Side-chain changes in a minibinder for a bacterial STAS domain protein

The target was a STAS domain-containing protein from Alphaproteobacteria, and the sequence used may be just one domain of it. The site was a mostly helical face with a hydrophobic middle and charged edges, and the binder was a 90-residue helical miniprotein. All structures and binding effects described here were computed, not measured.

Target sequence: MAEAADSRIVALPAIVDLDALDFVRDGLIEAVELGAVRVDASQVERVSTNALFMLVSAAETAKRNSVGFEISGASAPIKAAIDRLGLAHAFSGLMKG

Starting binder sequence: MSDEELKELIKKFLKEVIKDEGLENEFSSDDEKELDRAAEIILEMAKENGFDILRSLVEKLSDSIKASNRKGQEVADKLKKAIDKLEKEQ

Predicted structure:
């Protein structure tokens, strides 16, 4: 019984914009059915402001559905973008590492 | 309140978050289109999953708005009131 069957890893691409987030949204929908989602942000080189808003919305959706949600391996660029927008509190508790 | 009116209020709120961090000088017409799409998706998620997720989003993002930003706080309050009304209609 593999641990991966109880969660879905959604890997963010190097460039995270709204086109990329349609793909991530679909992955998050599937992950809600599995009971946990981990967003791998280790490869992110750029992220749009609007993509960050969508990530917060996705985390709230997961919470509403009692689905675990975490962001793992967040790269320096995505951390910098979060800080520049003053969103550190919105992402508090979601970030692993 | 119509879906379009609610979407526009969401956009207005998100713009206040952007302005509060001093990013409006880098905001292009392509960023406006992206913001419109983001607001649309946020509204769609709330309609499907419950408007309480939109209230939670507004509360979380409002923490990034300085207390001195009265317009940003006013827009956040208007959005929360709209959400309250919609929840009663559900």
């Amino acid at each position: 019984m593999a641990e991966a069957a109880d969660s879905r890893i959604v890997a963010l691409p190097a460039i995270v914009d709204l086109d990329a987030l349609d793909f991530v949204r679909d992955g998050l929908i599937e992950a809600v059915e599995l009971g946990a989602v981990r967003v791998d942000a280790s490869q992110v080189e750029r992220v749009s402001t609007n993509a960050l808003f969508m990530l917060v919305s996705a985390a709230e959706t997961a919470k509403r559905n009692s689905v675990g949600f975490e962001i793992s391996g967040a790269s320096a660029p995505i951390k910098a973008a979060i800080d520049r927008l003053g969103l550190a509190h919105a992402f508090s508790g979601l970030m692993k590492g | 309140m119509s879906d379009e009116e609610l979407k526009e209020l969401i956009k207005k709120f998100l713009k206040e978050v952007i302005k509060d961090e001093g990013l409006e000088n880098e905001f292009s017409s392509d960023d406006e289109k992206e913001l419109d799409r983001a607001a649309e998706i946020i509204l769609e998620m709330a309609k499907e999953n419950g408007f309480d997720i939109l209230r939670s989003l507004v509360e979380k993002l409002s923490d990034s708005i300085k207390a001195s930003n009265r317009k940003g706080q006013e827009v956040a309050d208007k959005l929360k009131k709209a959400i309250d009304k919609l929840e009663k209609e559900q």

In the starting model, the binder's helix 1 lay against target Phe53, and the following loop reached target Arg84 and Leu85. Helix 2 ran from target Leu18 and Asn50 to Thr61, while helix 3 covered target Val56, Glu60 and Arg64. Every change below was made in the binder, on the running best, which at first was the starting design.

Mutant 1. Versus the running best, p.Leu35Tyr was predicted to bind better. Both the leucine and the tyrosine rested against target Asn50 from helix 2, so the larger, partly polar ring may simply have covered that amide better. Elsewhere, binder Ile18 reached target Leu85, binder Leu61 reached target Val56, and binder Asp63 hydrogen-bonded to target His89. Tyr35 was carried forward.

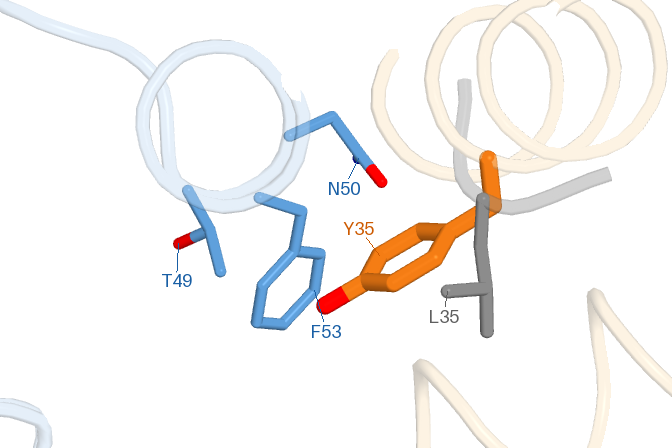
The p.Leu35Tyr change near target Thr49, Asn50 and Phe53, with the old side chain gray, the new one orange and target residues blue. Only one of the repeated predictions is pictured each time, with dashes for its possible hydrogen bonds; the discussion ignores those that don't recur across predictions.

Mutant 2. If tested, p.Lys60Leu would be expected to come out far behind the running best. In helix 3, the lysine had touched target Ala90 and sat near the like-charged target Lys63. Leucine kept the first contact and removed the apparent repulsion. However, it could not pair with target Glu60, as the lysine had in the starting model, which might explain the loss.

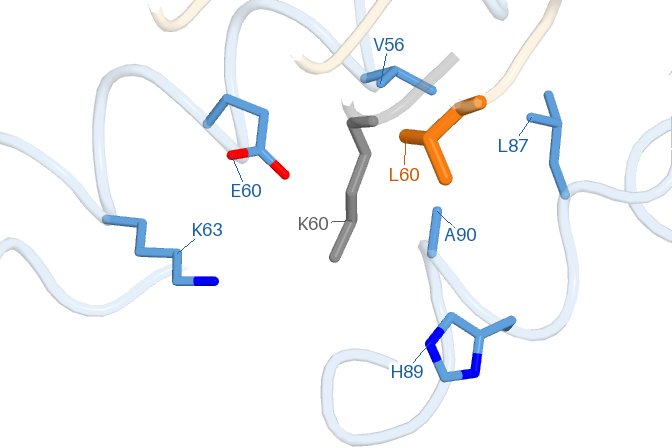
The p.Lys60Leu change near target Glu60, Lys63 and Ala90.

Mutant 3. Engineered into the running best, p.Val17Ile + p.Arg37Lys loosened predicted binding. Ile17 in helix 1 still touched target Phe53, and Lys37 in helix 2 kept the arginine's contact with target Leu18 and its salt bridge to target Asp22. These contacts offered no clear explanation, and this mutant alone could not separate the two changes.

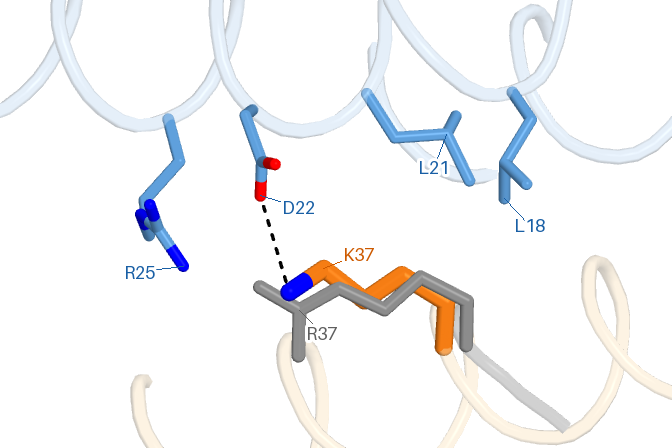
The p.Arg37Lys change near target Leu18, Leu21, Asp22 and Arg25.

Mutant 4. With p.Met45Phe + p.Leu57Phe applied, binding was presumably much reduced, going by the prediction. Met45 in helix 2 had only grazed target Met54, Ser57 and Thr61, while Leu57 in helix 3 had rested on target Val56 and Ser57. The binder now docked differently, with Phe45 on target Phe53, Val56 and Ser57, and Phe57 on target Thr49, Phe53 and Leu85. The added bulk may not have fitted the original arrangement.

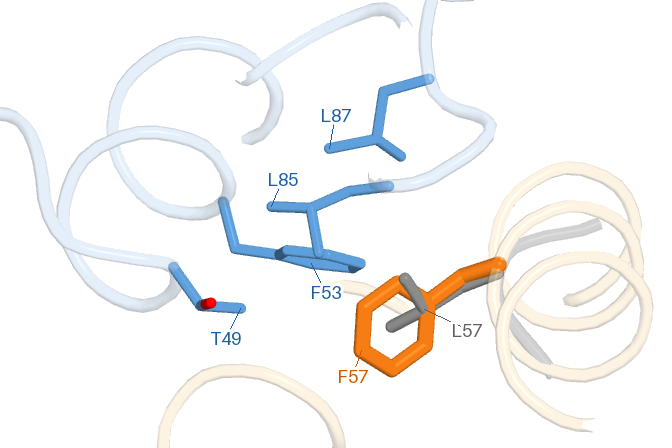
The p.Leu57Phe change near target Thr49, Phe53, Leu85 and Leu87, with the old binder laid onto the new pose.

Mutant 5. Versus the running best, p.Arg37Lys alone was predicted to bind worse. Lysine kept target Leu18 and the salt bridge to target Asp22, added target Leu21, and came close to the positive target Arg25. Arginine's broader guanidinium group probably suited the carboxylate better. This change could have accounted for the result of mutant 3 without any harm from p.Val17Ile.

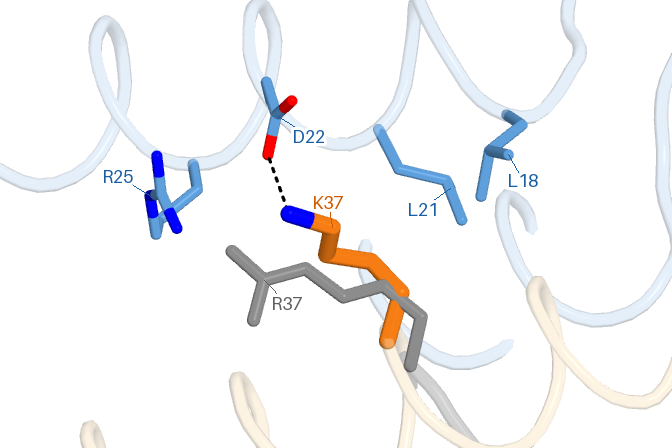
The p.Arg37Lys change near target Leu18, Leu21, Asp22 and Arg25.

Mutant 6. If tested, p.Leu57Tyr should fall far behind the running best, according to the prediction. Leucine had fitted against target Val56 and Ser57, but with tyrosine the binder could not be placed reliably. Together with mutant 4, this suggested too little room there for an aromatic ring.

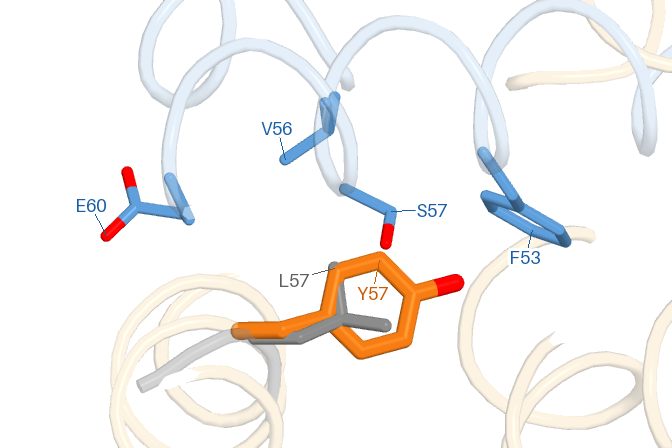
The p.Leu57Tyr change near target Phe53, Val56, Ser57 and Glu60, with the variant laid onto the earlier design's pose.

Mutant 7. Engineered into the running best, p.Arg37Gln greatly loosened modelled binding. The neutral glutamine gave up the salt bridge to target Asp22 and only brushed target Leu18. It thus lost both of arginine's roles, the charge pairing and the hydrophobic contact.

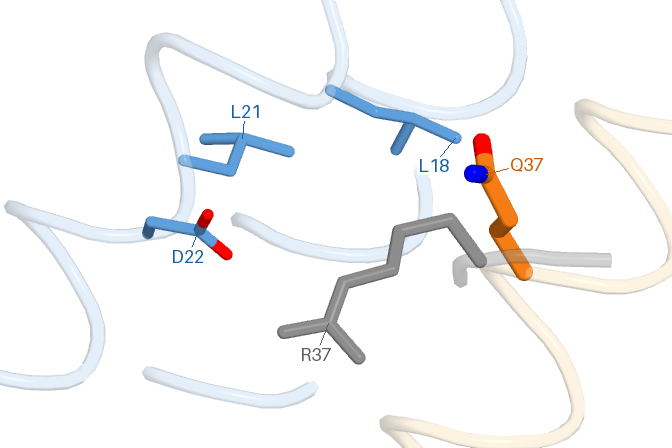
The p.Arg37Gln change near target Leu18, Leu21 and Asp22.

Mutant 8. With p.Arg37Thr applied, predicted binding was reduced. Threonine also lost the salt bridge to target Asp22, but it stayed against target Leu18, perhaps why it cost less than glutamine. Since lysine had kept the bridge and still fallen behind, charge alone did not seem to explain the preference for arginine.

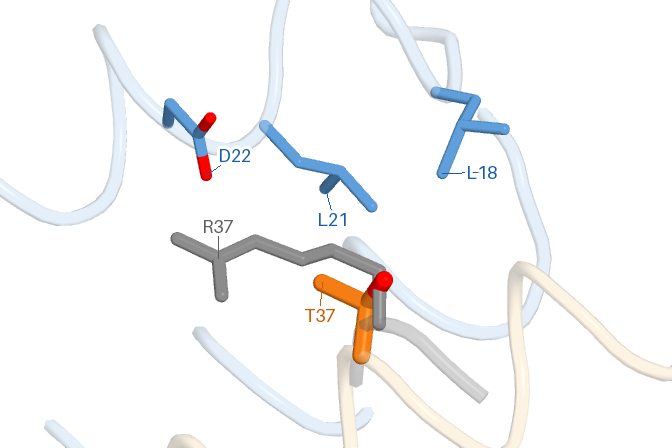
The p.Arg37Thr change near target Leu18, Leu21 and Asp22.

Mutant 9. Versus the running best, p.Arg37Lys + p.Asp63Lys was computed to bind worse. Lys37 again held target Leu18 and Asp22. In helix 3, Lys63 leaned against target His89, replacing the aspartate's hydrogen bond. The outcome resembled that of p.Arg37Lys alone, so the second change offered no rescue and its own effect remained unclear.

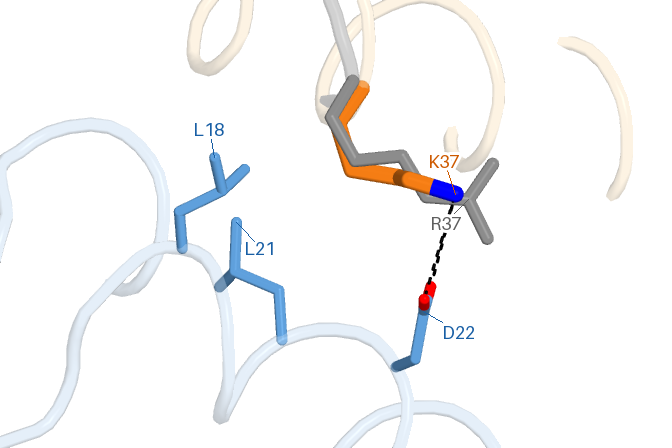
The p.Arg37Lys change near target Leu18, Leu21 and Asp22.

Mutant 10. If tested, p.Tyr35Ile would be expected to trail the running best. Isoleucine scarcely reached target Asn50, which tyrosine had covered, and binder Ile18 and Leu61 lost the contacts gained in mutant 1. With both leucine and isoleucine behind tyrosine, the position appeared to favor a larger ring over a branched aliphatic chain.

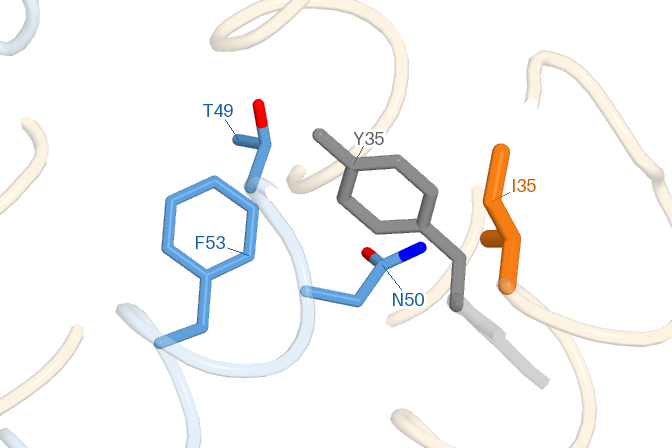
The p.Tyr35Ile change near target Thr49, Asn50 and Phe53.

Mutant 11. Engineered into the running best, p.Leu14Asn + p.Met45Phe tightened predicted binding. Asn14 in helix 1 touched target Phe53, as leucine had. Phe45 settled against target Ile29, Ser57 and Ala58, plausibly filling space that methionine had left loosely occupied. In the loop, binder Glu26 gained a salt bridge to target Arg84, and binder Phe27 reached target Ala81 and Leu85. Neither change could be credited alone, but the result cast more suspicion on Phe57 in mutant 4. Both were carried forward.

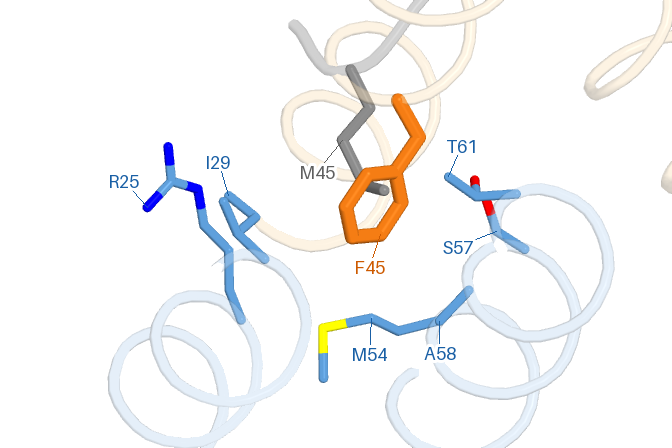
The p.Met45Phe change near target Ile29, Met54, Ser57, Ala58 and Thr61.

Mutant 12. With p.Phe27Val applied, predicted binding was sharply reduced. This loop phenylalanine had nestled against target Ala81, Arg84 and Leu85 while its backbone hydrogen-bonded to that of target Thr49. No trustworthy docking emerged with valine, which was probably too short to anchor the loop in that patch.

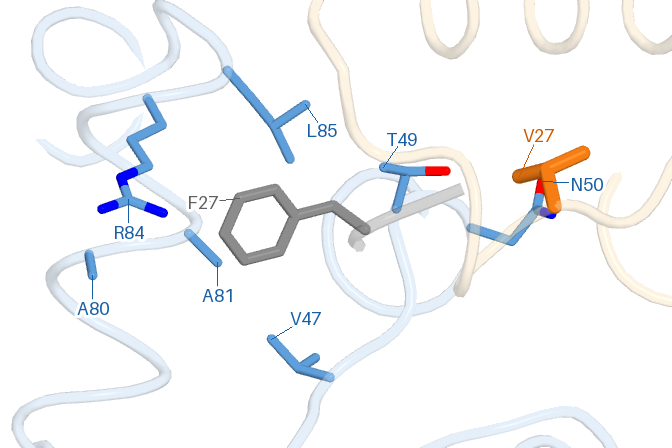
The p.Phe27Val change near target Thr49, Ala81, Arg84 and Leu85, with the variant laid onto the earlier design's pose.

Mutant 13. Versus the running best, p.Leu23Thr was predicted to bind far worse. Leucine, in the same loop, had lain against target Arg84, whereas threonine only skimmed target Leu85. Binder Phe27 also lost target Leu85, suggesting that the two hydrophobic side chains supported each other.

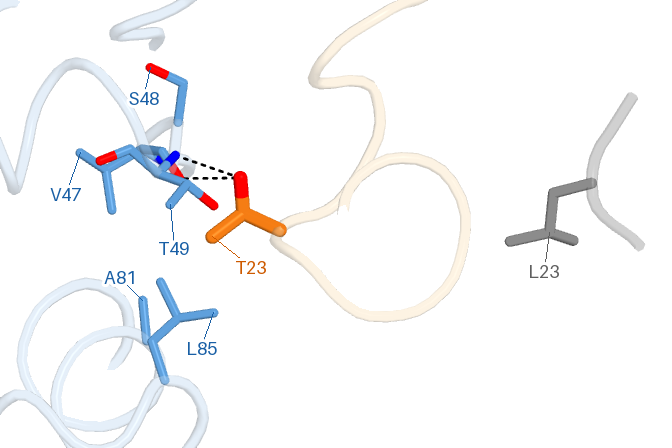
The p.Leu23Thr change near target Thr49, Ala81 and Leu85, with the old binder laid onto the new pose.

Mutant 14. If tested, p.Ile53Glu would be expected to finish far behind the running best. In helix 3, isoleucine had sat against target Glu60, Thr61 and Arg64. Glutamate left the binding mode uncertain. Although target Arg64 was a possible partner, a partly buried carboxylate beside target Glu60 was likely a poor substitute for nonpolar contact.

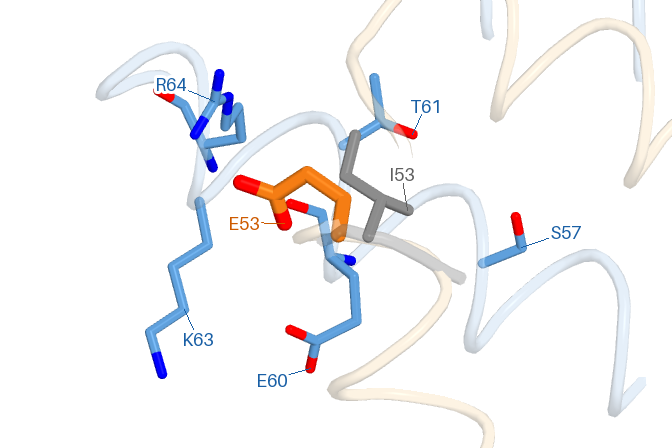
The p.Ile53Glu change near target Glu60, Thr61 and Arg64, with the variant laid onto the earlier design's pose.

Mutant 15. Engineered into the running best, p.Glu26Asp + p.Ile41Val severely loosened computed binding. Glu26 in the loop had paired with target Arg84, and Ile41 in helix 2 had contacted target Leu21, Arg25 and Met54. With each shortened by one carbon, no dependable complex was obtained. Lost reach at either position, or both, could have been responsible.

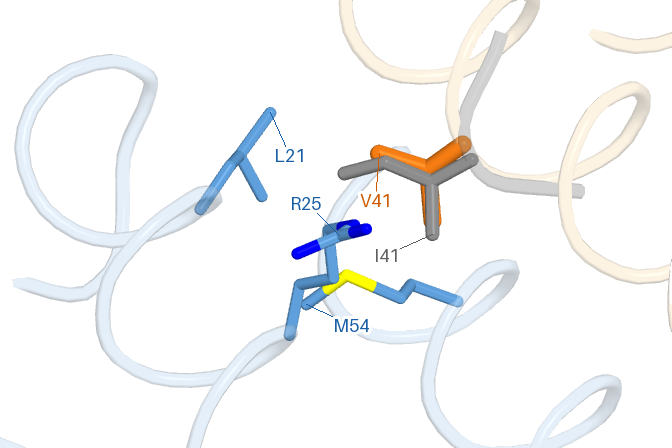
The p.Ile41Val change near target Leu21, Arg25 and Met54, with the variant laid onto the earlier design's pose.

Mutant 16. With p.Glu21Arg applied, predicted binding was enhanced. Both side chains lay against target Leu85 from the loop, and arginine formed no new salt bridge, so the local contacts did not explain the gain. The benefit may have been indirect: binder Phe13 now reached target Phe53, and binder Asn14 hydrogen-bonded to target Thr49 and Asn50, although binder Ile18 left target Phe53 and binder Glu34 left target Leu18. Arg21 was carried forward.

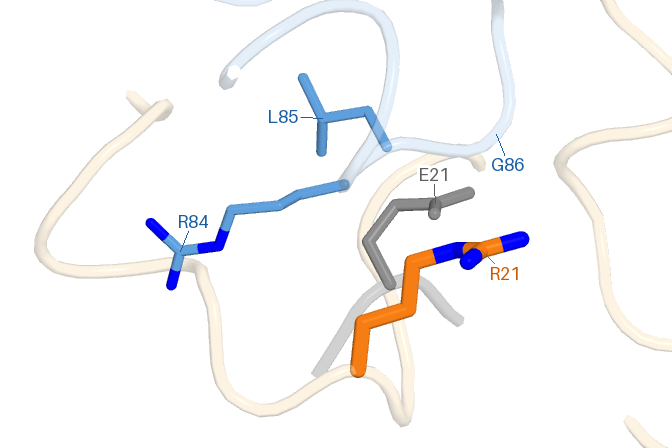
The p.Glu21Arg change near target Arg84, Leu85 and Gly86.

Mutant 17. Versus the running best, p.Ile53Val was predicted to bind about equally well. Valine retained the contacts with target Glu60, Thr61 and Arg64. Set beside mutant 14, this suggested that nonpolar character mattered more there than exact size. The running best kept Ile53.

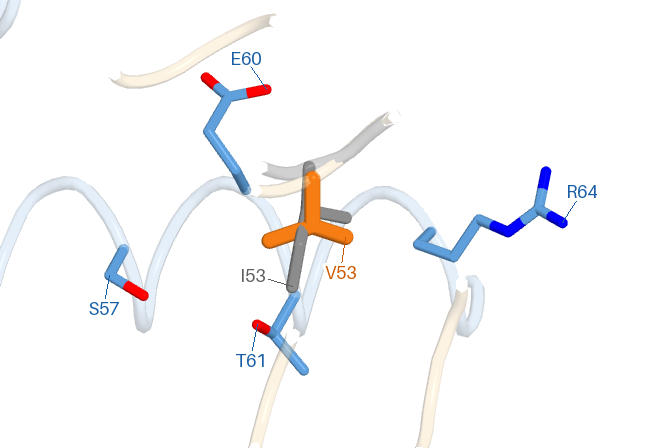
The p.Ile53Val change near target Ser57, Glu60, Thr61 and Arg64.

Mutant 18. If tested, p.Gly50Gln would be expected to land far behind the running best. Both residues made only glancing contact with target Arg64, but the neighboring binder Asn49 lost target Thr61. The contacts hardly explained so large a drop, though the turn between helices 2 and 3 may have needed glycine's backbone freedom.

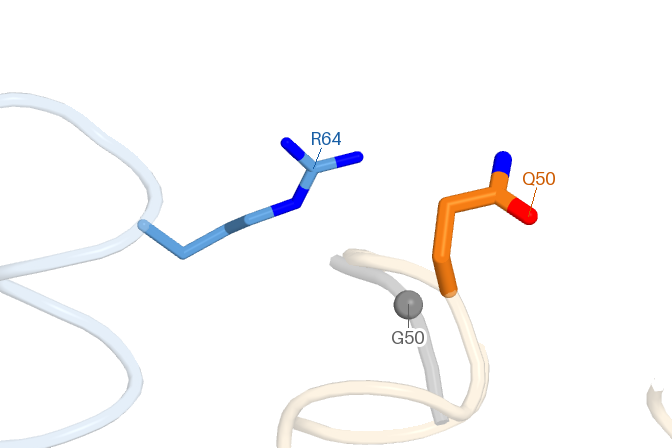
The p.Gly50Gln change near target Arg64.

The best design overall was mutant 16, carrying p.Leu14Asn + p.Glu21Arg + p.Leu35Tyr + p.Met45Phe. It was predicted to bind far better than the starting design, and its interface was modelled with confidence.

Final binder sequence: MSDEELKELIKKFNKEVIKDRGLENEFSSDDEKEYDRAAEIILEFAKENGFDILRSLVEKLSDSIKASNRKGQEVADKLKKAIDKLEKEQ

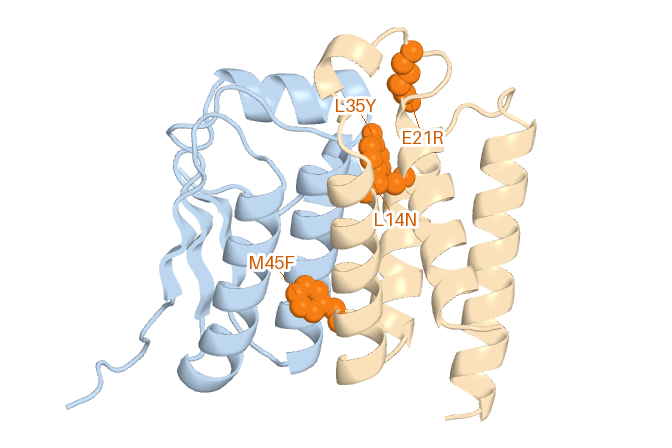
The whole final complex, with the target pale blue, the binder pale orange and the side chains that differ from the start as orange spheres.

For this target, the predictions favored hydrophobic cover across the middle of the site. Binder Phe13, Val17, Ile42 and Leu61 surrounded target Phe53, while Leu23 and Phe27 held the loop against target Arg84 and Leu85. Binder Leu57 suited target Val56 and Ser57, and either isoleucine or valine served at binder position 53. Binder Ile41 and Phe45 covered the region around target Met54, and Tyr35 and Asn14 met target Asn50. The evidence for Asn14, Ile41 and Phe45 came only from paired changes.

Around the edges, the predictions favored long charged side chains: binder Arg37 across target Leu18 to Asp22, binder Lys60 near target Glu60, and, less certainly, binder Glu26 facing target Arg84. They also favored Arg21 and Gly50 in the binder's loops, for less evident reasons. What they disfavored in the binder was an aromatic ring at 57, smaller residues at 23 or 27, an acid at 53, leucine at 60, glutamine at 50, branched aliphatics at 35, and every replacement tried for Arg37, even lysine.